# Fitting an antibody Fv to a family I36 peptidase inhibitor

This site asks a binder to cover nonpolar side chains on short strands while also satisfying the polar side chains and exposed backbone of neighboring loops. The target is a peptidase inhibitor family I36 protein from Actinomycetes, possibly a single domain of it. All structures here are predictions, and each verdict on binding is computed from them rather than measured.

Target: MSAISARVRPLRVAVPLAASIGLLLSTGSGTAQADTTADPATACPFSRTLCLFDQPDYNGARFTAQSLNPPTGVCVDLVEHGWGGTRARSAVNNAPQTPVLFAGSDCTGSPLPLSGNGLNASFTFDAKSVIVH

Starting Fv: VH: DVQLQESGPSLVKPSQTLSLTCSVTGDSIEFQPASWIRKFPGNRLEYMGYVGFDGNTYYNPSLKSRISITRDTSKNQYYLDLNSVTTEDTATYYCANNFMRYWGQGTLVTVSA VL: DIVLTQSPATLSVTPGNSVSLSCRASQSVGTSLHWYQQKSHESPRLLIKAASTLVSGIPSRFSGSGSGTDFTLSINSVETEDFGMYFCQQDASDPATFGGGTKLEIK

Backbone model:
Amino acid sequence: MSAISARVRPLRVAVPLAASIGLLLSTGSGTAQADTTADPATACPFSRTLCLFDQPDYNGARFTAQSLNPPTGVCVDLVEHGWGGTRARSAVNNAPQTPVLFAGSDCTGSPLPLSGNGLNASFTFDAKSVIVH
Amino acid sequence: DVQLQESGPSLVKPSQTLSLTCSVTGDSIEFQPASWIRKFPGNRLEYMGYVGFDGNTYYNPSLKSRISITRDTSKNQYYLDLNSVTTEDTATYYCANNFMRYWGQGTLVTVSA
Amino acid sequence: DIVLTQSPATLSVTPGNSVSLSCRASQSVGTSLHWYQQKSHESPRLLIKAASTLVSGIPSRFSGSGSGTDFTLSINSVETEDFGMYFCQQDASDPATFGGGTKLEIK
Repeated sequence: MSAISARVRPLRVAVPLAASIGLLLSTGSGTAQADTTADPATACPFSRTLCLFDQPDYNGARFTAQSLNPPTGVCVDLVEHGWGGTRARSAVNNAPQTPVLFAGSDCTGSPLPLSGNGLNASFTFDAKSVIVH
Repeated sequence: DVQLQESGPSLVKPSQTLSLTCSVTGDSIEFQPASWIRKFPGNRLEYMGYVGFDGNTYYNPSLKSRISITRDTSKNQYYLDLNSVTTEDTATYYCANNFMRYWGQGTLVTVSA
Repeated sequence: DIVLTQSPATLSVTPGNSVSLSCRASQSVGTSLHWYQQKSHESPRLLIKAASTLVSGIPSRFSGSGSGTDFTLSINSVETEDFGMYFCQQDASDPATFGGGTKLEIK
């Protein structure tokens, strides 16, 4: 049983912010067009994968991680991958077990379980690592 | 500092159940999987199994139905039960968590009549 | 079960020289191969995870390489604290298994 194996993928394309936000035809009175809730299935189309997003509502840049041995999970260093601190703001989890963010760098310290039935639309947590299944 | 410490009998008679406790200090086990590993005389290591933080377990088929691994989050402890032991179960027993990064110091268990 | 064969069984080295320890798997384990050190009267210490990733706190003189079936642990400029047993471990297939070990001893 693998307790320490993982596959971590590079950040993927951010959802485009609507740079055409009102600048063309509005006086700046509209809300930003970039802040729509992405469809979770489209935002994270991978089986058995944790997707983290750097904006709420499954928007922005995406980080993906998957354990090669799902039942035990694996500890992923978020700082090493540029996702430490409060960068992650939402998550879609398609793995069967709850991922857990940790304030410590080796999946130790204060935890934040991402237990919203695979959908965590908004959170703020100073994380250094995450358990992924 | 995370520390693991095994405790239990050092001598067990054949056919009895070996019961060990792994006590963890320095962090909560609530979201940590844990494994038990043993080292036989002659330096052979055997992975015995694990318990996940959701309660799921995996046991090495070599131990068949003789093994049980459990935990108690309120006591911050993991447990190993190995039934029907023989002299071939003489080994140093280790608990490990955090994906086998943190290990206890090990406890030698001798099975002898 | 995947059998891990470590060679040599014993390796004698003068401190300051470099060594390589071999681990060969009976079938491919991809990169799910990990290295541990165990000194006398101590518990195992994880050195290298996933074939080549150095664990935090482990000296940079340790490195790992390989994939599939052939893996190497390298120690540059061996120090006296490095003597002891070295084990490889796979977790690509259940059950997880360990190699038989290489004893690194002073020449």

HC and LC denote the binder's heavy and light chains, each numbered sequentially. The starting Fv is the first running best.

## Mutant 1

The substitutions are HC F31Y and Q32V in CDR-H1, and LC A92S in CDR-L3. F31 packs against target V100, F102, P111 and P113, Q32 hydrogen-bonds to the target C107 backbone, and A92 grazes target N69.

The trio is predicted to improve binding and becomes the running best. The pose shifts, Y31 keeps the same partners, V32 rests on target F102, and HC Y102 reaches target T108. Added nonpolar contact may outweigh the lost hydrogen bond, though no substitution is isolated.

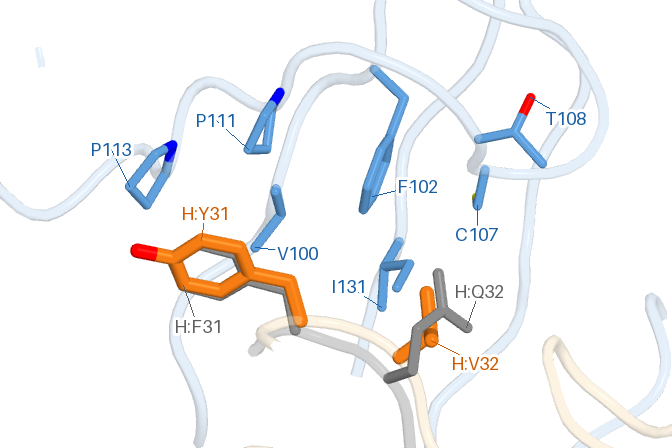
HC F31Y and Q32V near target V100, F102, C107, P111 and P113, with old side chains gray, new ones orange and target residues blue. In every panel, a dashed line is a polar contact in that particular model; the text goes by what most predictions agree on, which may be fewer bonds.

## Mutant 2

HC N56S alters a CDR-H2 residue that skims target P71 and Q97. HC F99M replaces the CDR-H3 ring lying against target G73, V74, C75 and I131.

This mutant comes out far behind in the prediction. S56 stays marginal, while M99 keeps those partners and adds target A3 and I4. Flexible methionine may fill the patch less well than a flat ring, but the contacts do not explain the loss.

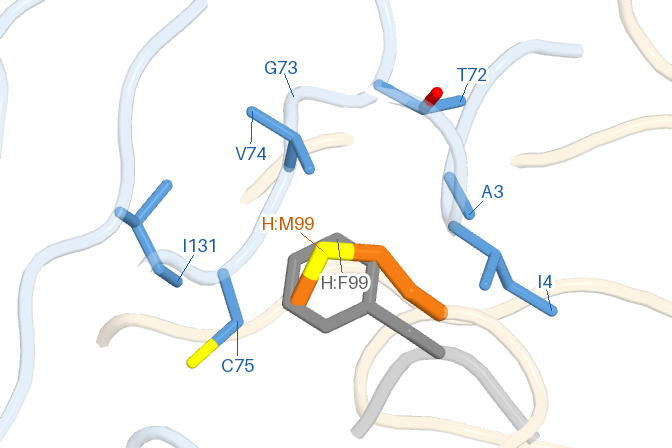
HC F99M beside target A3, I4, G73, V74, C75 and I131.

## Mutant 3

HC R101K joins LC D91N and S93I. R101, in CDR-H3, forms a salt bridge with target D106. In CDR-L3, D91 touches target A3 and S93 has no steady partner.

Together they are predicted to impair binding greatly. K101 retains the bridge, I93 remains unengaged, and N91 trades A3 for a backbone hydrogen bond to target N69 as the pose moves. Keeping the positive charge is apparently insufficient to protect this combination.

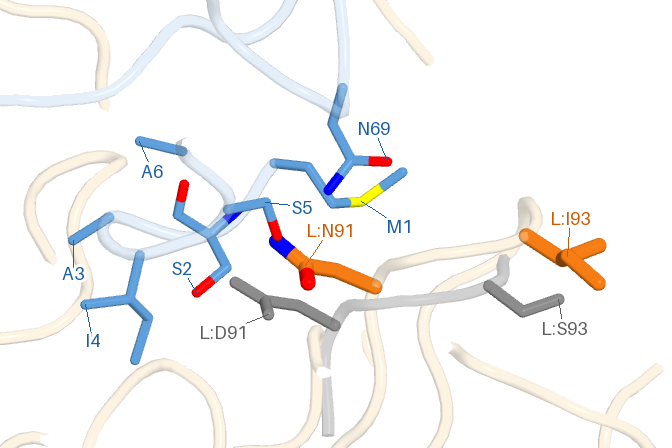
LC D91N and S93I with target A3, I4, S5 and N69.

## Mutant 4

Next come HC D27R and N56Y. D27, in CDR-H1, contacts target T108 and hydrogen-bonds to the G109 backbone, while N56 only brushes target P71 and Q97.

The prediction puts this pair far behind. R27 bonds to the target C107 backbone instead, and Y56 packs on P71. In the shifted pose, HC V32 loses target F102 and HC N98 loses its bond to C107, suggesting that the bulkier residues displace useful contacts.

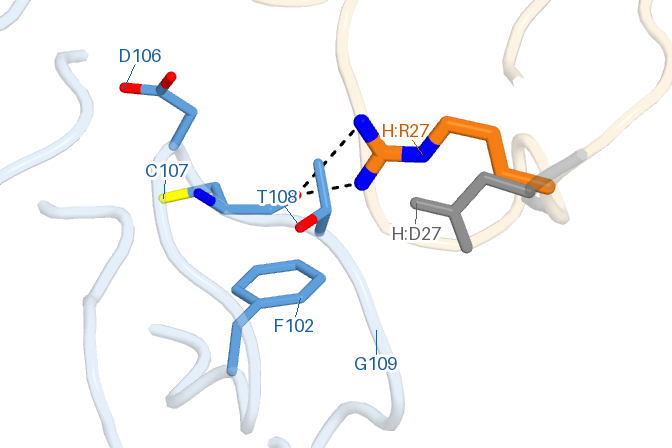
HC D27R beside target C107, T108 and G109.

## Mutant 5

HC R101L changes the salt-bridge partner of target D106, and LC D94E lengthens a CDR-L3 residue resting on target M1.

The mutant is predicted to impair binding. L101 still touches D106 but cannot pair with its charge, and E94 has no steady contact. The missing bridge is a plausible cause, although losing M1 may contribute.

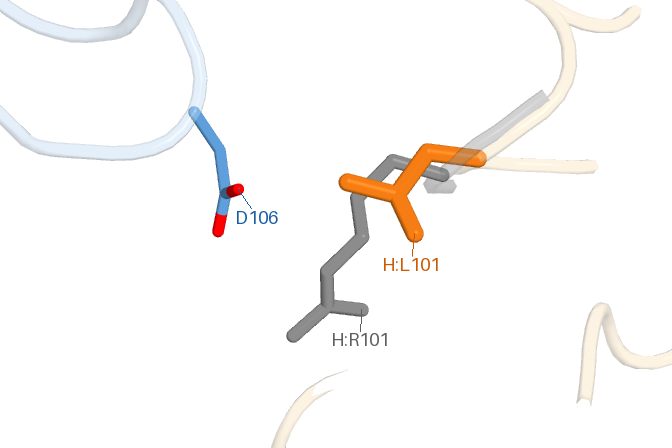
HC R101L facing target D106.

## Mutant 6

HC F99Y adds a hydroxyl to the ring on target G73, V74, C75 and I131. LC D91K reverses the charge beside target A3.

In the prediction, this pair comes out behind. Y99 preserves the packing and bonds to the target T72 backbone, but the pose shifts and K91 merely grazes target N69. Both replacements of D91 lose A3, which hints that aspartate suits this spot.

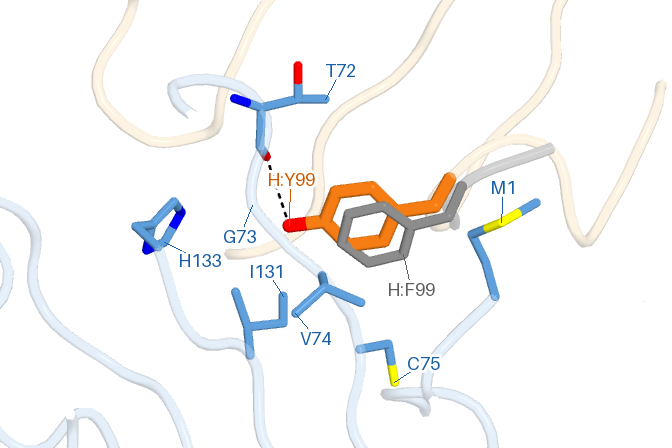
HC F99Y among target T72, G73, V74, C75 and I131.

## Mutant 7

This mutant combines HC Y58D, HC M100L and LC A96L. M100, in CDR-H3, packs against target I4, whereas Y58 and A96 lightly touch target M1 and S2, respectively.

Predicted binding is essentially unchanged, so the running best stays. D58 and L100 lack steady partners, and L96 skims target N69. The shifted pose gives HC Y50 and LC D94 hydrogen bonds to the target P71 backbone and N69, respectively, perhaps offsetting the losses.

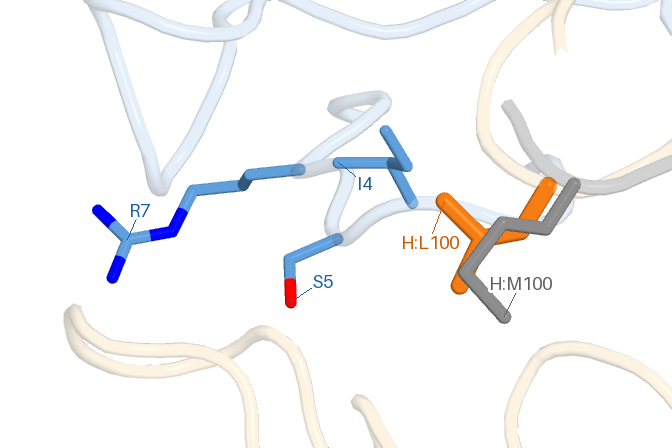
HC M100L near target I4, S5 and R7.

## Mutant 8

HC Y31F restores the original ring against target V100, F102, P111 and P113. HC S35I enlarges a CDR-H1 residue with no steady target contact.

The pair is predicted to impair binding. F31 keeps all those partners and I35 gains none, while the pose moves and HC Y50 leaves target M1. Either the hydroxyl matters or isoleucine disturbs the loop's support, and the contacts cannot say which.

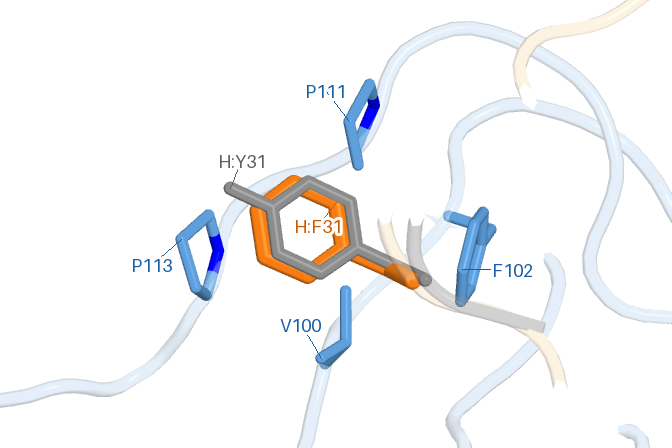
HC Y31F against target V100, F102, P111 and P113.

## Mutant 9

HC A34S alters a CDR-H1 residue with no steady partner, and HC M100L again changes the side chain on target I4.

This mutant comes out ahead in the prediction and is carried forward. S34 stays off the target, and L100 contacts target M1. As the pose shifts, HC Y50 and N56 hydrogen-bond to target T72 and Q97, respectively, while HC F53 leaves target H133. Since mutant 7 also carries L100 without a gain, the benefit probably depends on context, perhaps through the seating of CDR-H2.

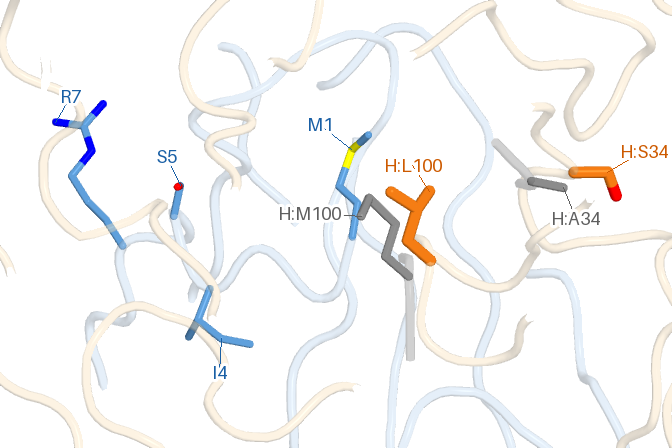
HC M100L and A34S with target M1, I4, S5 and R7.

## Mutant 10

LC G30D adds a charge in CDR-L1, where glycine has no steady partner. LC D94L removes one that grazes target N69 and T72.

The prediction shows no clear change, and neither is kept. Despite a shifted pose, D30 stays unengaged and L94 only brushes T72, so both probably remain too peripheral to matter.

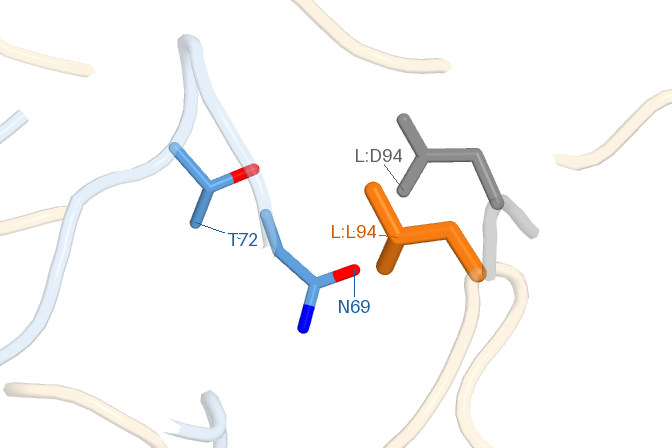
LC D94L near target N69 and T72.

## Mutant 11

LC G30D and D94L return with HC G52D in CDR-H2. Neither glycine has a steady target contact, and D94 skims target N69 and T72.

This trio comes out level in the prediction and is set aside. D52 barely reaches target H133, L94 grazes target M1 and T72, and D30 finds no partner. Such glancing contacts probably add little.

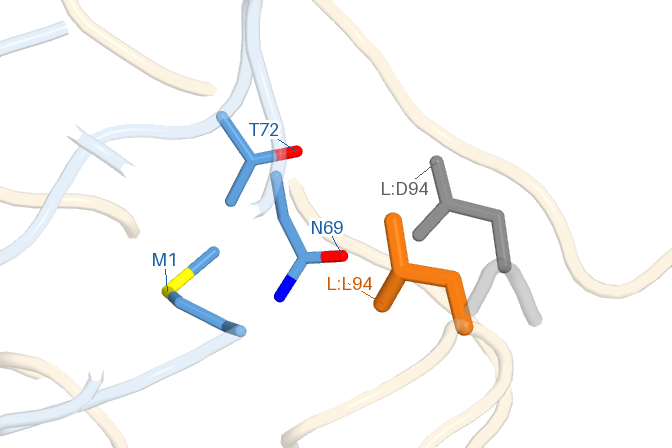
LC D94L near target M1, N69 and T72.

## Mutant 12

HC Y50Q is paired with F99Y. Y50, in CDR-H2, packs and hydrogen-bonds with target T72. F99 covers target M1, T72 through C75, and I131, and its backbone bonds to target M1 and S2.

Predicted binding holds steady, leaving the running best in place. Q50 preserves both interactions with T72. Y99 loses M1 and S2 but bonds to the T72 backbone. Tyrosine seems tolerable here, which casts suspicion on LC D91K in mutant 6, although the backgrounds differ.

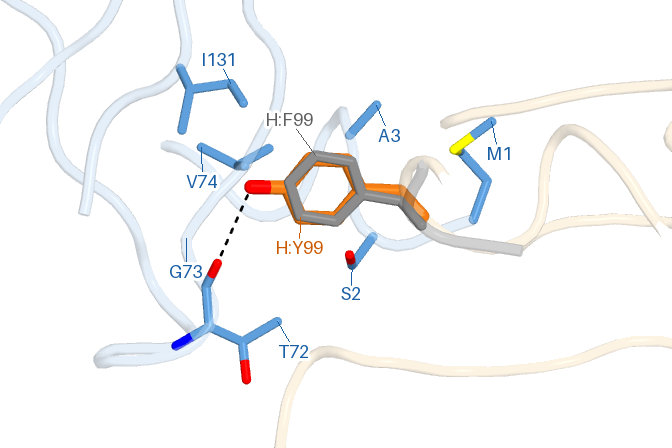
HC F99Y with target M1, S2, T72, G73, V74 and I131.

## Mutant 13

HC V32Q and L100M restore two starting residues. V32 lightly touches target F102, C107 and I131, and L100 rests on target M1.

The double reversion is predicted to impair binding severely. M100 moves to target S2, and Q32 regains its bond to the C107 backbone as HC N98 loses its own. Glutamine may compete with N98, but both make that bond in the starting Fv, so the explanation is uncertain.

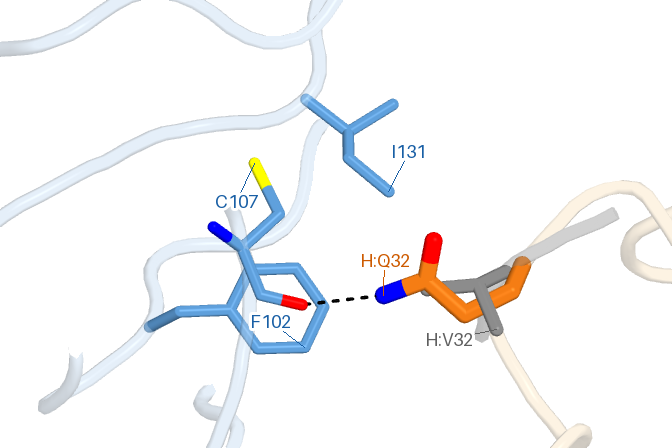
HC V32Q beside target F102, C107 and I131.

## Mutant 14

HC G52D and G55D accompany LC D94L. Neither CDR-H2 glycine has a steady partner, and D94 brushes target N69 and T72.

The combination comes out ahead in the prediction and becomes the running best. D52 hydrogen-bonds to target H133, L94 packs on T72, and LC S92 gains a backbone bond to N69. D55 has no steady contact. Relative to mutant 11, this one adds G55D and omits LC G30D, so either difference may help D52 and L94 settle.

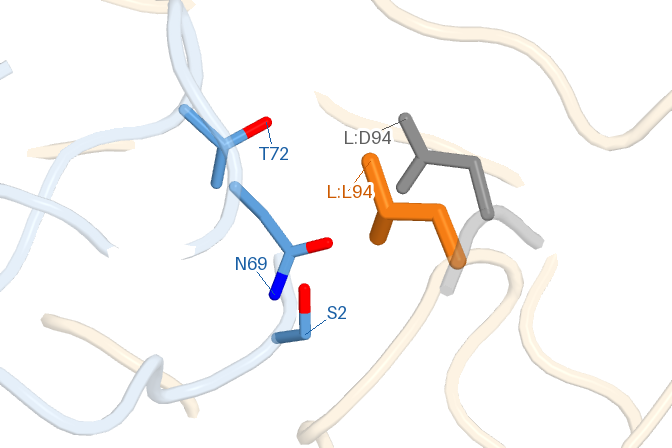
LC D94L with target S2, N69 and T72.

## What this target wants

Mutant 14 is the best design overall, far ahead of the start in predicted binding and with a confidently modelled interface. It carries HC F31Y, Q32V, A34S, G52D, G55D and M100L, plus LC A92S and D94L.

Final Fv: VH: DVQLQESGPSLVKPSQTLSLTCSVTGDSIEYVPSSWIRKFPGNRLEYMGYVDFDDNTYYNPSLKSRISITRDTSKNQYYLDLNSVTTEDTATYYCANNFLRYWGQGTLVTVSA VL: DIVLTQSPATLSVTPGNSVSLSCRASQSVGTSLHWYQQKSHESPRLLIKAASTLVSGIPSRFSGSGSGTDFTLSINSVETEDFGMYFCQQDSSLPATFGGGTKLEIK

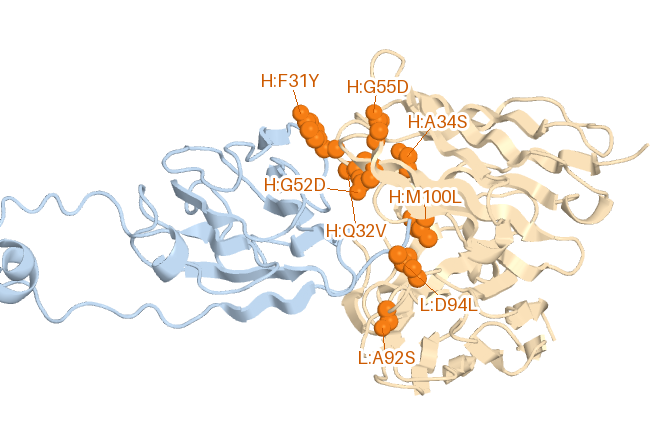
The final complex, with the target pale blue, the binder pale orange and side chains that differ from the start as orange spheres.

The predictions favor aromatic rings on two nonpolar patches: HC Y31 on target V100, F102, P111 and P113, and HC F99 on target G73, V74, C75 and I131. Nonpolar side chains fit alongside them, with HC V32 on target F102, HC F53 on target V100 and LC L94 on target T72.

The loops call for polar partners. HC D27 bonds to the target G109 backbone, HC N98 to the target D106 and C107 backbone, and LC D91 to the target I4 backbone. HC R101 and LC K49 pair with the charge of target D106, while HC Y50, D52 and N56 bond to target T72, H133 and Q97, respectively.

The predictions disfavor combinations that replace HC D27, HC R101 or LC D91, put methionine at HC 99, put isoleucine at HC 35, or revert HC 32 and 100. Each was tested alongside other substitutions, so individual blame remains an inference.